Student: A histidine follows a run of hydrophobic residues on one strand of our target, a LexA family protein from Hymenobacter. How does our 72-residue minibinder meet that site?

Target: MDLNRLMLRHPDASFLARAVGESMTGAGIHDGDVLAVDRSMRAQNGDIVVACVEGEYTVKRLEKRPDSAALIAANPAYKPIVVRNADDLRIFGVVVAVLHPLVGEGRRGRELRIKN

Starting binder: GKKESVELRIEKKGDLLRAEIIYIVIVLGWRLFHSKVYIAKTKEEAKEKAKEHLEIYKENAEPLIEYLKELQ

Here is the predicted structure of the unmutated complex.
């Protein structure tokens, strides 16, 4: 899927990323799903975000707290990531849509993959 | 054709409610999904926030649906 061919609300500030792993299956995001990410949006409590924590990119639900933040998995097998200093949390963007191909496309690996 | 579903899940959290709204569109062999959580004081507030979320998601989904039509 080519982001340059999408008519997103903020096309210059948006990108596509591939979900890897199982931490968000309770929110309907499965391994191999395509995330439409808007970098121009200010993340709010309850948003699904792409964030960088300790050099690792992750997709989680944001829980804002008065003096901290937590990145919450939608899978009980995964522990919350608590960031006690809000300056240490780098939110790259808000997930505005998740795209899952229903026929033949989900297993072909046509999209660029980024290994950790 | 296009199939849409909206689900609102409400869970008590102390004196407040955790409301998760889930919007799914199945179209052209794709599933487009969006989920948002709100904290609300009442079920009425939760439903109002869900209506606002649905409007935002439709705006976000329309360009993606148009792109998927071009792939056909």
């Amino acid at each position: 899927m080519d982001l340059n061919r999408l008519m997103l609300r903020h096309p210059d500030a948006s990108f596509l990323a591939r979900a890897v792993g199982e931490s968000m299956t309770g929110a309907g995001i499965h391994d191999g799903d395509v995330l439409a990410v808007d970098r121009s949006m200010r993340a709010q409590n309850g948003d699904i975000v792409v964030a960088c924590v300790e050099g690792e990119y992750t997709v989680k639900r944001l829980e804002k707290r008065p003096d901290s933040a937590a990145l919450i998995a939608a899978n009980p097998a995964y522990k919350p990531i608590v960031v006690r200093n809000a300056d240490d949390l780098r939110i790259f963007g808000v997930v505005v849509a998740v795209l899952h191909p229903l026929v033949g496309e989900g297993r072909r690996g046509r999209e660029l993959r980024i290994k950790n | 054709g296009k199939k849409e579903s909206v689900e609102l899940r409400i869970e008590k959290k102390g004196d407040l409610l955790r409301a998760e709204i889930i919007y799914i569109v199945i179209v052209l062999g794709w599933r487009l999904f969006h989920s948002k959580v709100y904290i609300a004081k009442t079920k009425e507030e939760a439903k109002e926030k869900a209506k606002e979320h649905l409007e935002i998601y439709k705006e976000n989904a329309e360009p993606l649906i148009e792109y998927l039509k071009e792939l056909q």

Tutor: Every structure and every effect on binding here is computed rather than measured. That histidine is target H100. Binder G29, R31 and F33 form backbone hydrogen bonds with target L102, H100 and V98, respectively, pairing the binder's third strand with the target's strand. Farther along, binder K36 makes a salt bridge with target D47. The binder's helix lays P63, L64 and Y67 against a target loop containing L6, M7 and L8.

Student: In the first round, does H34W improve the modelled complementarity with the target?

Tutor: No, predicted binding worsens greatly. Binder H34, on the third strand, rests against target V96, and with tryptophan the binder cannot be placed reliably. The large indole may not fit between the chains.

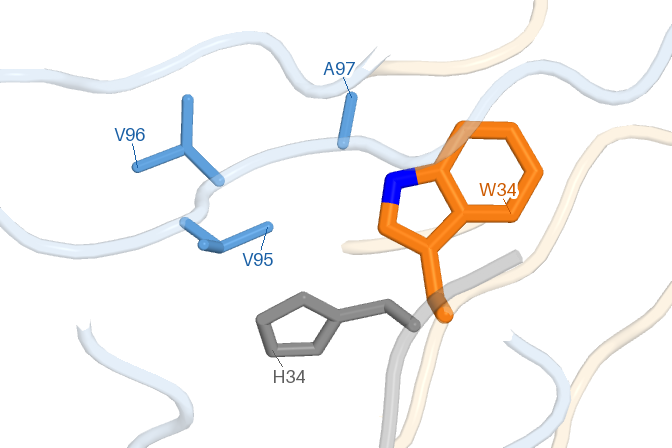
H34W near target V95, V96 and A97, with the old side chain gray, the new one orange and target residues blue. Only one of the repeated predictions is pictured each time, with dashes for its possible hydrogen bonds; only those that persist from model to model count as bonds in the text.

Student: Is G29Q/N60D predicted to bind less well than the best design so far?

Tutor: Yes, far less well. Binder G29, in a loop, hydrogen-bonds to the backbone of target L102, while N60, on the binder's helix, touches target V96. The variant has no dependable bound structure. The loop may need glycine's flexibility, but either mutation could be responsible.

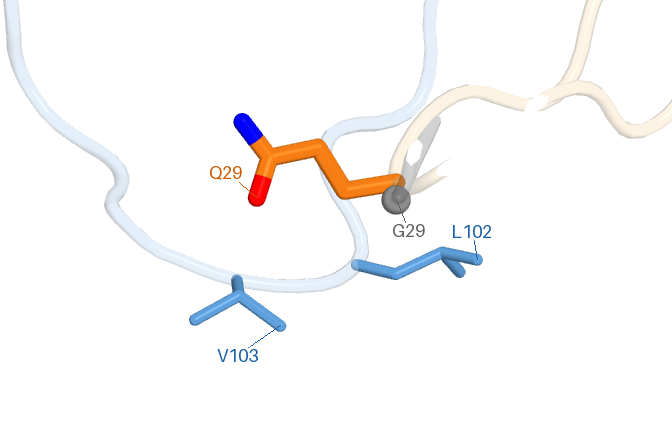
G29Q beside target L102 and V103.

Student: Is S35N/I39T expected to be worse at binding?

Tutor: Yes, it is predicted to be worse. On the third strand, asparagine keeps serine's hydrogen bond to target R61, while threonine gives up isoleucine's faint contact with target N45. Binder E20 loses its salt bridge to target R61, and binder H34 leaves target V96. Those losses may outweigh separating binder R18 from the like charge of target R61.

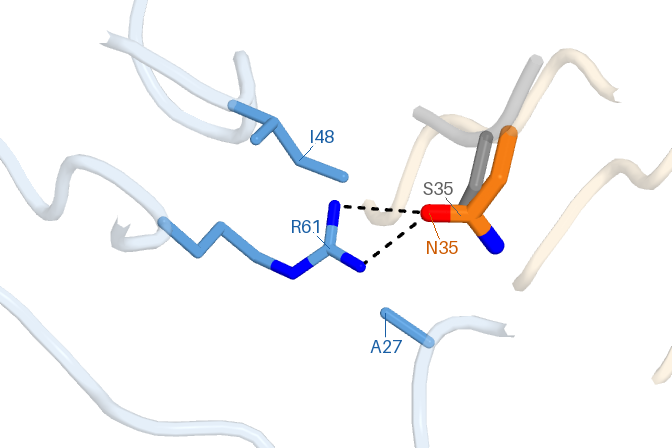
S35N with target A27, I48 and R61.

Student: Can I order W30K without worrying about losing binding?

Tutor: No, predicted binding drops sharply. Binder W30, at the start of the third strand, covers target L99, H100 and P101. With lysine, no credible complex emerges, probably because a thin, charged side chain cannot replace that broad aromatic surface.

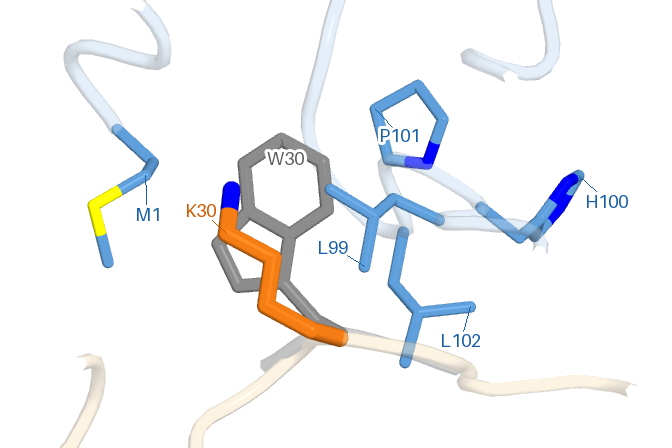
W30K near target L99, H100 and P101.

Student: Does K36N cost us anything in predicted binding?

Tutor: Yes, a great deal. Binder K36 reaches from the third strand to lie against target G46 and D47, pairing with the aspartate's charge. Asparagine is shorter and neutral, which may be why the variant's placement becomes uncertain.

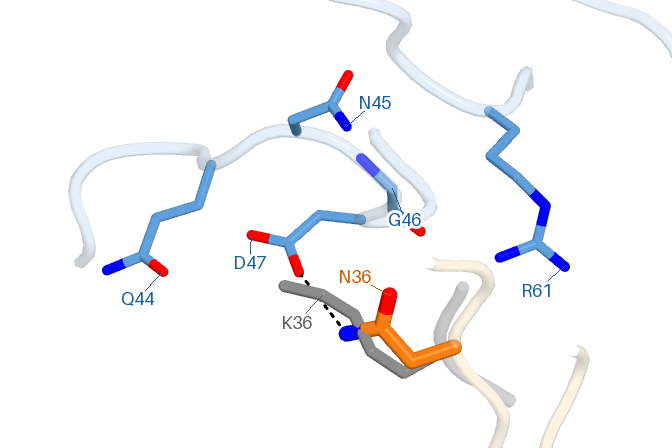
K36N near target Q44, G46 and D47.

Student: Is this a worse binder in the predictions after F33L/L64M?

Tutor: Yes, much worse. On the strand, L33 keeps phenylalanine's contacts with target G28 and V98 but misses A27. On the helix, M64 trades target L8 and A36 for L6 and A97. Packing against target M7, D47 and V96 also slips, although binder Y67 gains target D2. Neither mutation can be blamed alone.

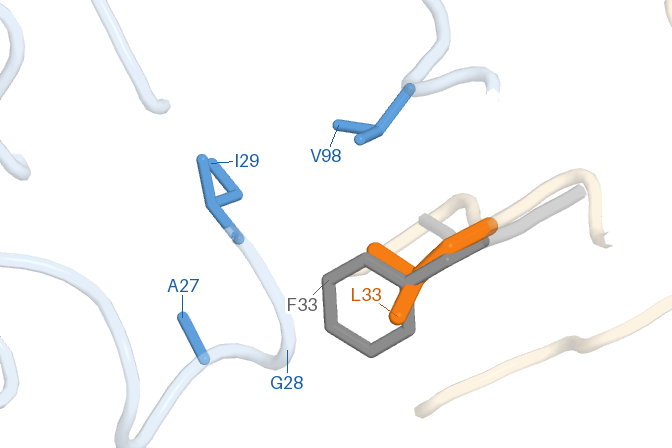
F33L beside target A27, G28 and V98.

Student: Does R31E improve the computed fit at the interface?

Tutor: No, predicted binding is far poorer. Binder R31 pairs with the backbone of target H100 and lies along target H100 and L102. Glutamate leaves no trustworthy bound arrangement. It could in principle make the same backbone bond, so arginine's length or charge seems to matter.

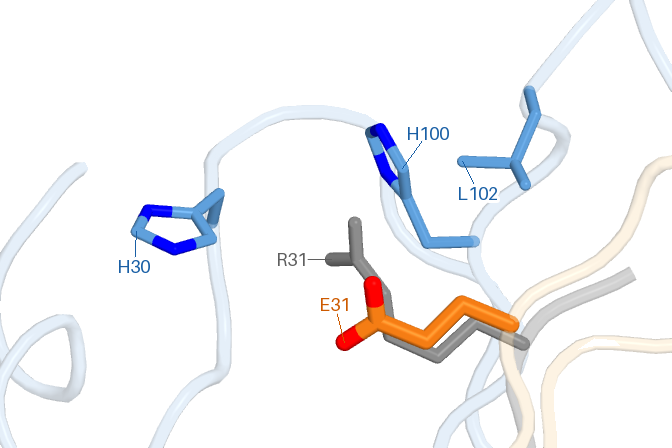
R31E with target H30, H100 and L102.

Student: Is L64V expected to bind less well than the best design so far?

Tutor: Yes, less well. Leucine extends from the binder's helix to target L8 and A36, whereas valine meets target L99 instead. Both are hydrophobic, so the likely problem is valine's shorter reach or its poorer suitability for a helix.

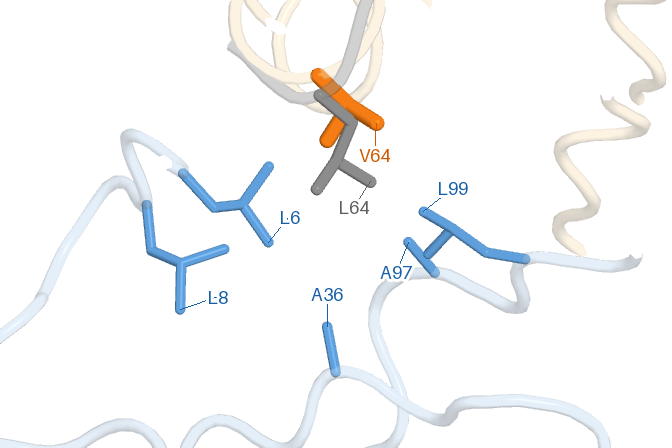
L64V among target L8, A36 and L99.

Student: Is L32N/L68I worse at binding in the model?

Tutor: Yes, far worse. Binder L32, on the third strand, sits against target L99, while binder L68, on the helix, has no consistent partner. The variant cannot be positioned with confidence. Putting a polar amide against a leucine is a plausible cause, though its effect is not isolated.

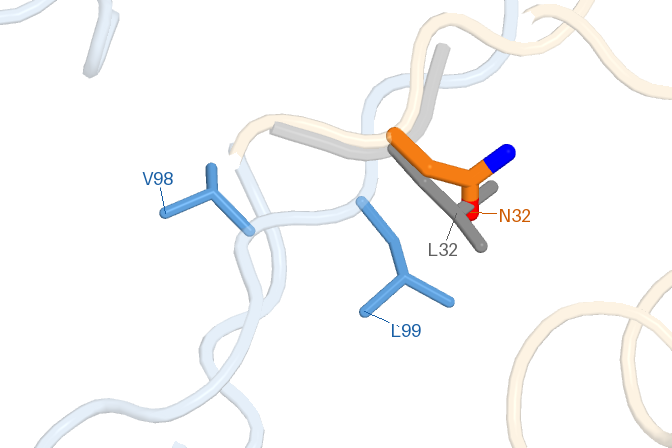
L32N near target V98 and L99, with the variant laid onto the earlier design's pose.

Student: Could I order F33R without fear of losing binding?

Tutor: Yes, binding is predicted to improve. Phenylalanine lies against target A27, G28 and V98. Arginine keeps the G28 contact and the backbone bond to V98, and adds a hydrogen bond to the backbone of A27. That target loop may suit a long hydrogen-bond donor. Binder L64 and Y67 also gain target L99 and L16, respectively, while binder E20 and S35 let go of target R61 and binder H34 leaves target V96. The F33R variant replaces the start as the best design so far.

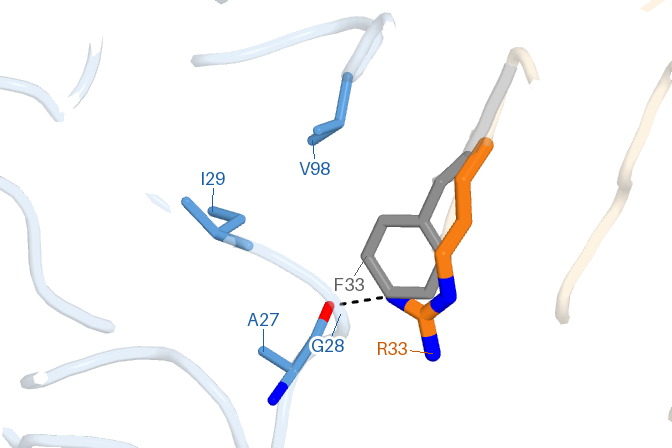
F33R beside target A27, G28 and V98.

Student: Does adding P63D cost any predicted binding?

Tutor: No cost; it roughly holds. Binder P63, on the helix, touches target M7 and L8. Aspartate keeps only L8, and binder N60 loses its contact with target R9. Those contacts appear dispensable, but with no gain, proline stays.

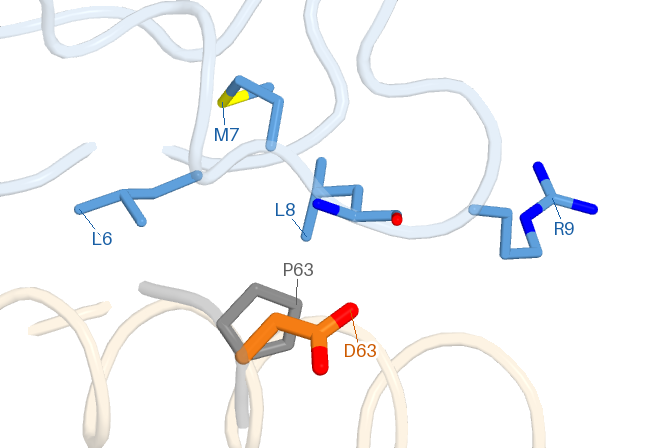
P63D near target M7, L8 and R9.

Student: Is the binder expected to be worse after H34L?

Tutor: No, it is predicted to bind better. In the current design, binder H34 rests on target A97, and leucine does the same, while binder N60 loses target R9. The contacts alone don't explain the gain. Leucine may match this nonpolar patch better than histidine, without the bulk of tryptophan. H34L is carried forward.

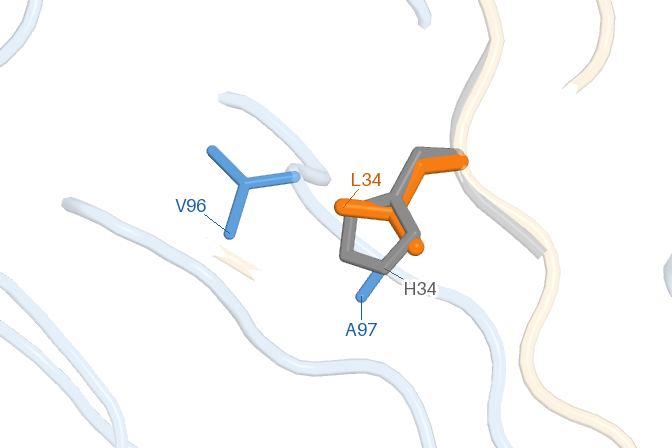
H34L beside target V96 and A97.

Student: Does R18M improve the modelled complementarity?

Tutor: No, predicted binding is essentially unchanged. Binder R18, on the second strand, sits close to the like charge of target R61. Methionine removes that pairing but finds no lasting contact, and binder P63 loses target M7. Any repulsion seems minor, and arginine remains.

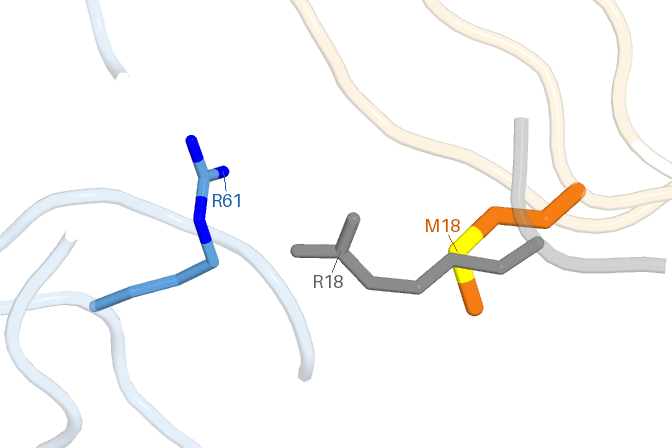
R18M near target R61.

Student: Is Y67F/E70I predicted to bind less well than the best design so far?

Tutor: No, about as well. On the helix, Y67 meets target M1, L16 and L99, whereas phenylalanine meets L6 and L16. Binder position 70 has no regular partner either way. The tyrosine hydroxyl looks unnecessary, but the pair is not kept.

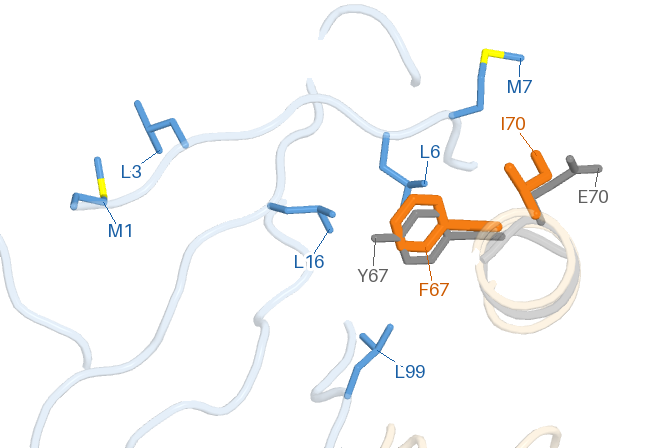
Y67F/E70I with target M1, L6, L16 and L99.

Student: Is H53Y/Y57H expected to be worse at binding?

Tutor: No, it is predicted to be better. Neither helix position has a stable target contact beforehand, and afterward Y53 only grazes target Q44 while H57 still has none. Elsewhere, binder L34 gains target V96 and binder L64 gains target A36. The benefit may be indirect, through how the helix settles. Both mutations are carried forward, with their separate contributions unknown.

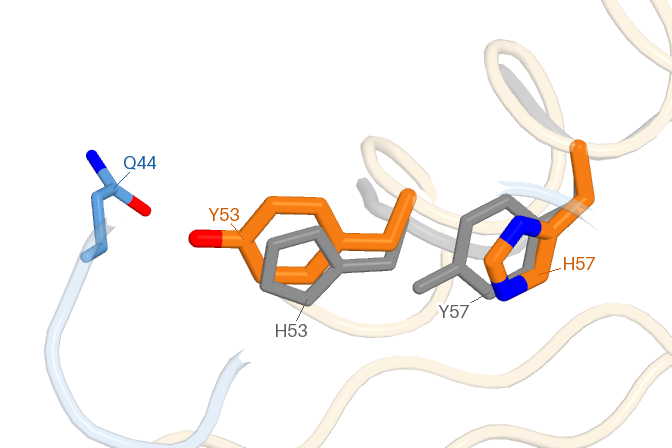
H53Y/Y57H with target Q44.

Student: Can I order R31V/N60D and expect to keep binding?

Tutor: No, predicted binding drops. Valine preserves the backbone bond to target H100 and the contact with target L102, but loses arginine's packing against H100. Binder N60 only brushes target L8, R9 and V96, whereas aspartate forms a salt bridge with R9. The lost packing may outweigh that bridge, although N60D could itself be harmful.

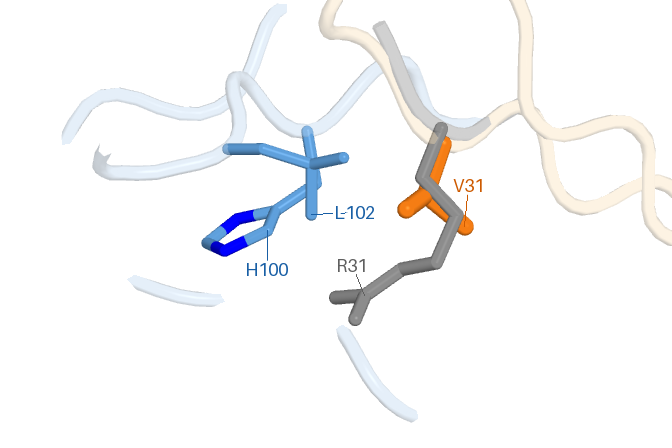
R31V beside target H100 and L102.

Student: Does R18K/R31H cost us anything?

Tutor: Yes, some predicted binding is lost. Lysine at binder position 18 no longer sits close to target R61. Histidine at 31, like valine, keeps the backbone bond and the target L102 contact but stops packing against target H100. Since R18M makes little difference, position 31 is the likelier cause.

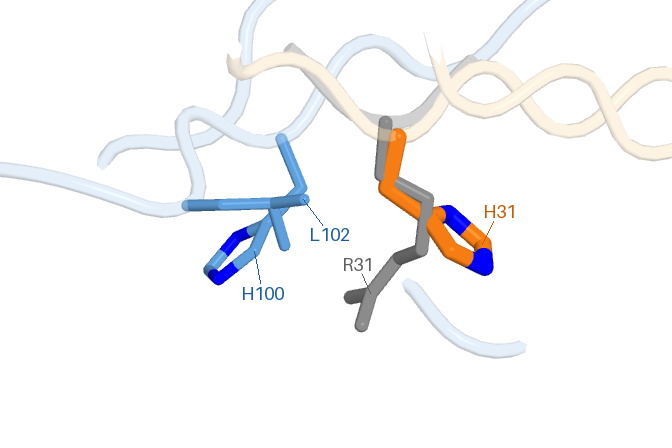
R31H beside target H100 and L102.

Student: After N60W, is the binder predicted to be worse than the best design so far?

Tutor: No, about the same. Tryptophan replaces asparagine's glancing contacts with target L8, R9 and V96 with firmer packing on V96. This helix position seems to have room for bulk without rewarding it, so asparagine stays.

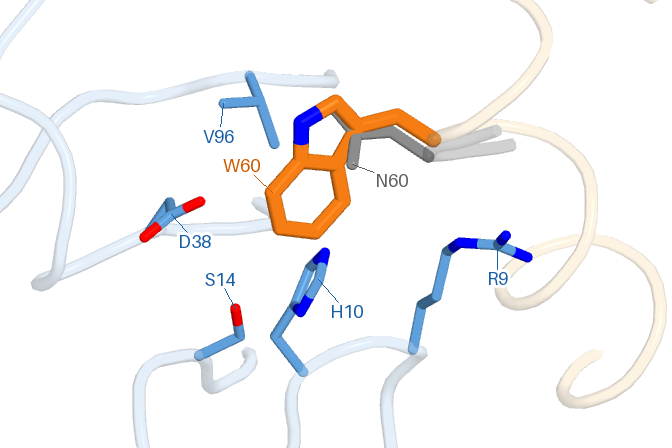
N60W near target R9, D38 and V96.

Student: Which design is best overall?

Tutor: The one carrying F33R/H34L/H53Y/Y57H. It is predicted to bind far better than the start, and its interface is modelled with confidence.

Final binder: GKKESVELRIEKKGDLLRAEIIYIVIVLGWRLRLSKVYIAKTKEEAKEKAKEYLEIHKENAEPLIEYLKELQ

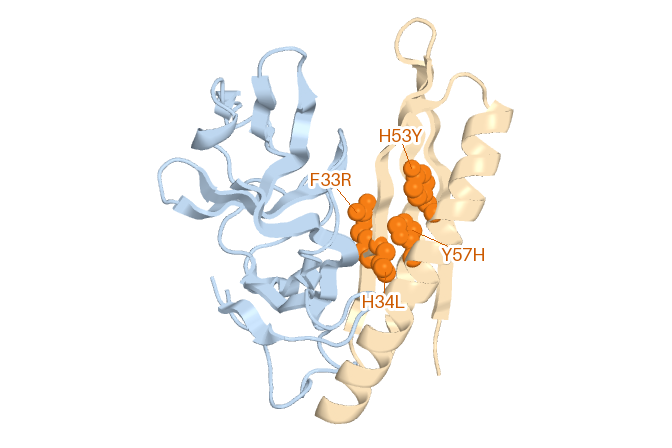
The final complex, with the target pale blue, the binder pale orange and side chains that differ from the start as orange spheres.

Student: So what does this target want from a binder?

Tutor: The predictions favor a strand and adjoining loop that pair with the backbone of target V98, H100 and L102. Along that strand, they favor a broad aromatic at binder position 30 over target L99 to P101, arginine at 31 against target H100, and arginine at 33 to reach the backbone of target A27. Binder position 34 suits a medium-sized hydrophobe on target V96 and A97, and 36 a lysine for target D47 and Q44. Binder G29 and L32 look worth keeping, though that evidence comes from paired mutations.

On the helix, the predictions favor leucine at 64 to reach target L8 and A36, and Y53 together with H57. Either tyrosine or phenylalanine appears to serve at 67, and binder positions 18, 60 and 63 tolerate some change. They argue against tryptophan at 34, valine at 64, lysine at 30, asparagine at 36 and replacing the arginine at 31, even where its backbone bond survives.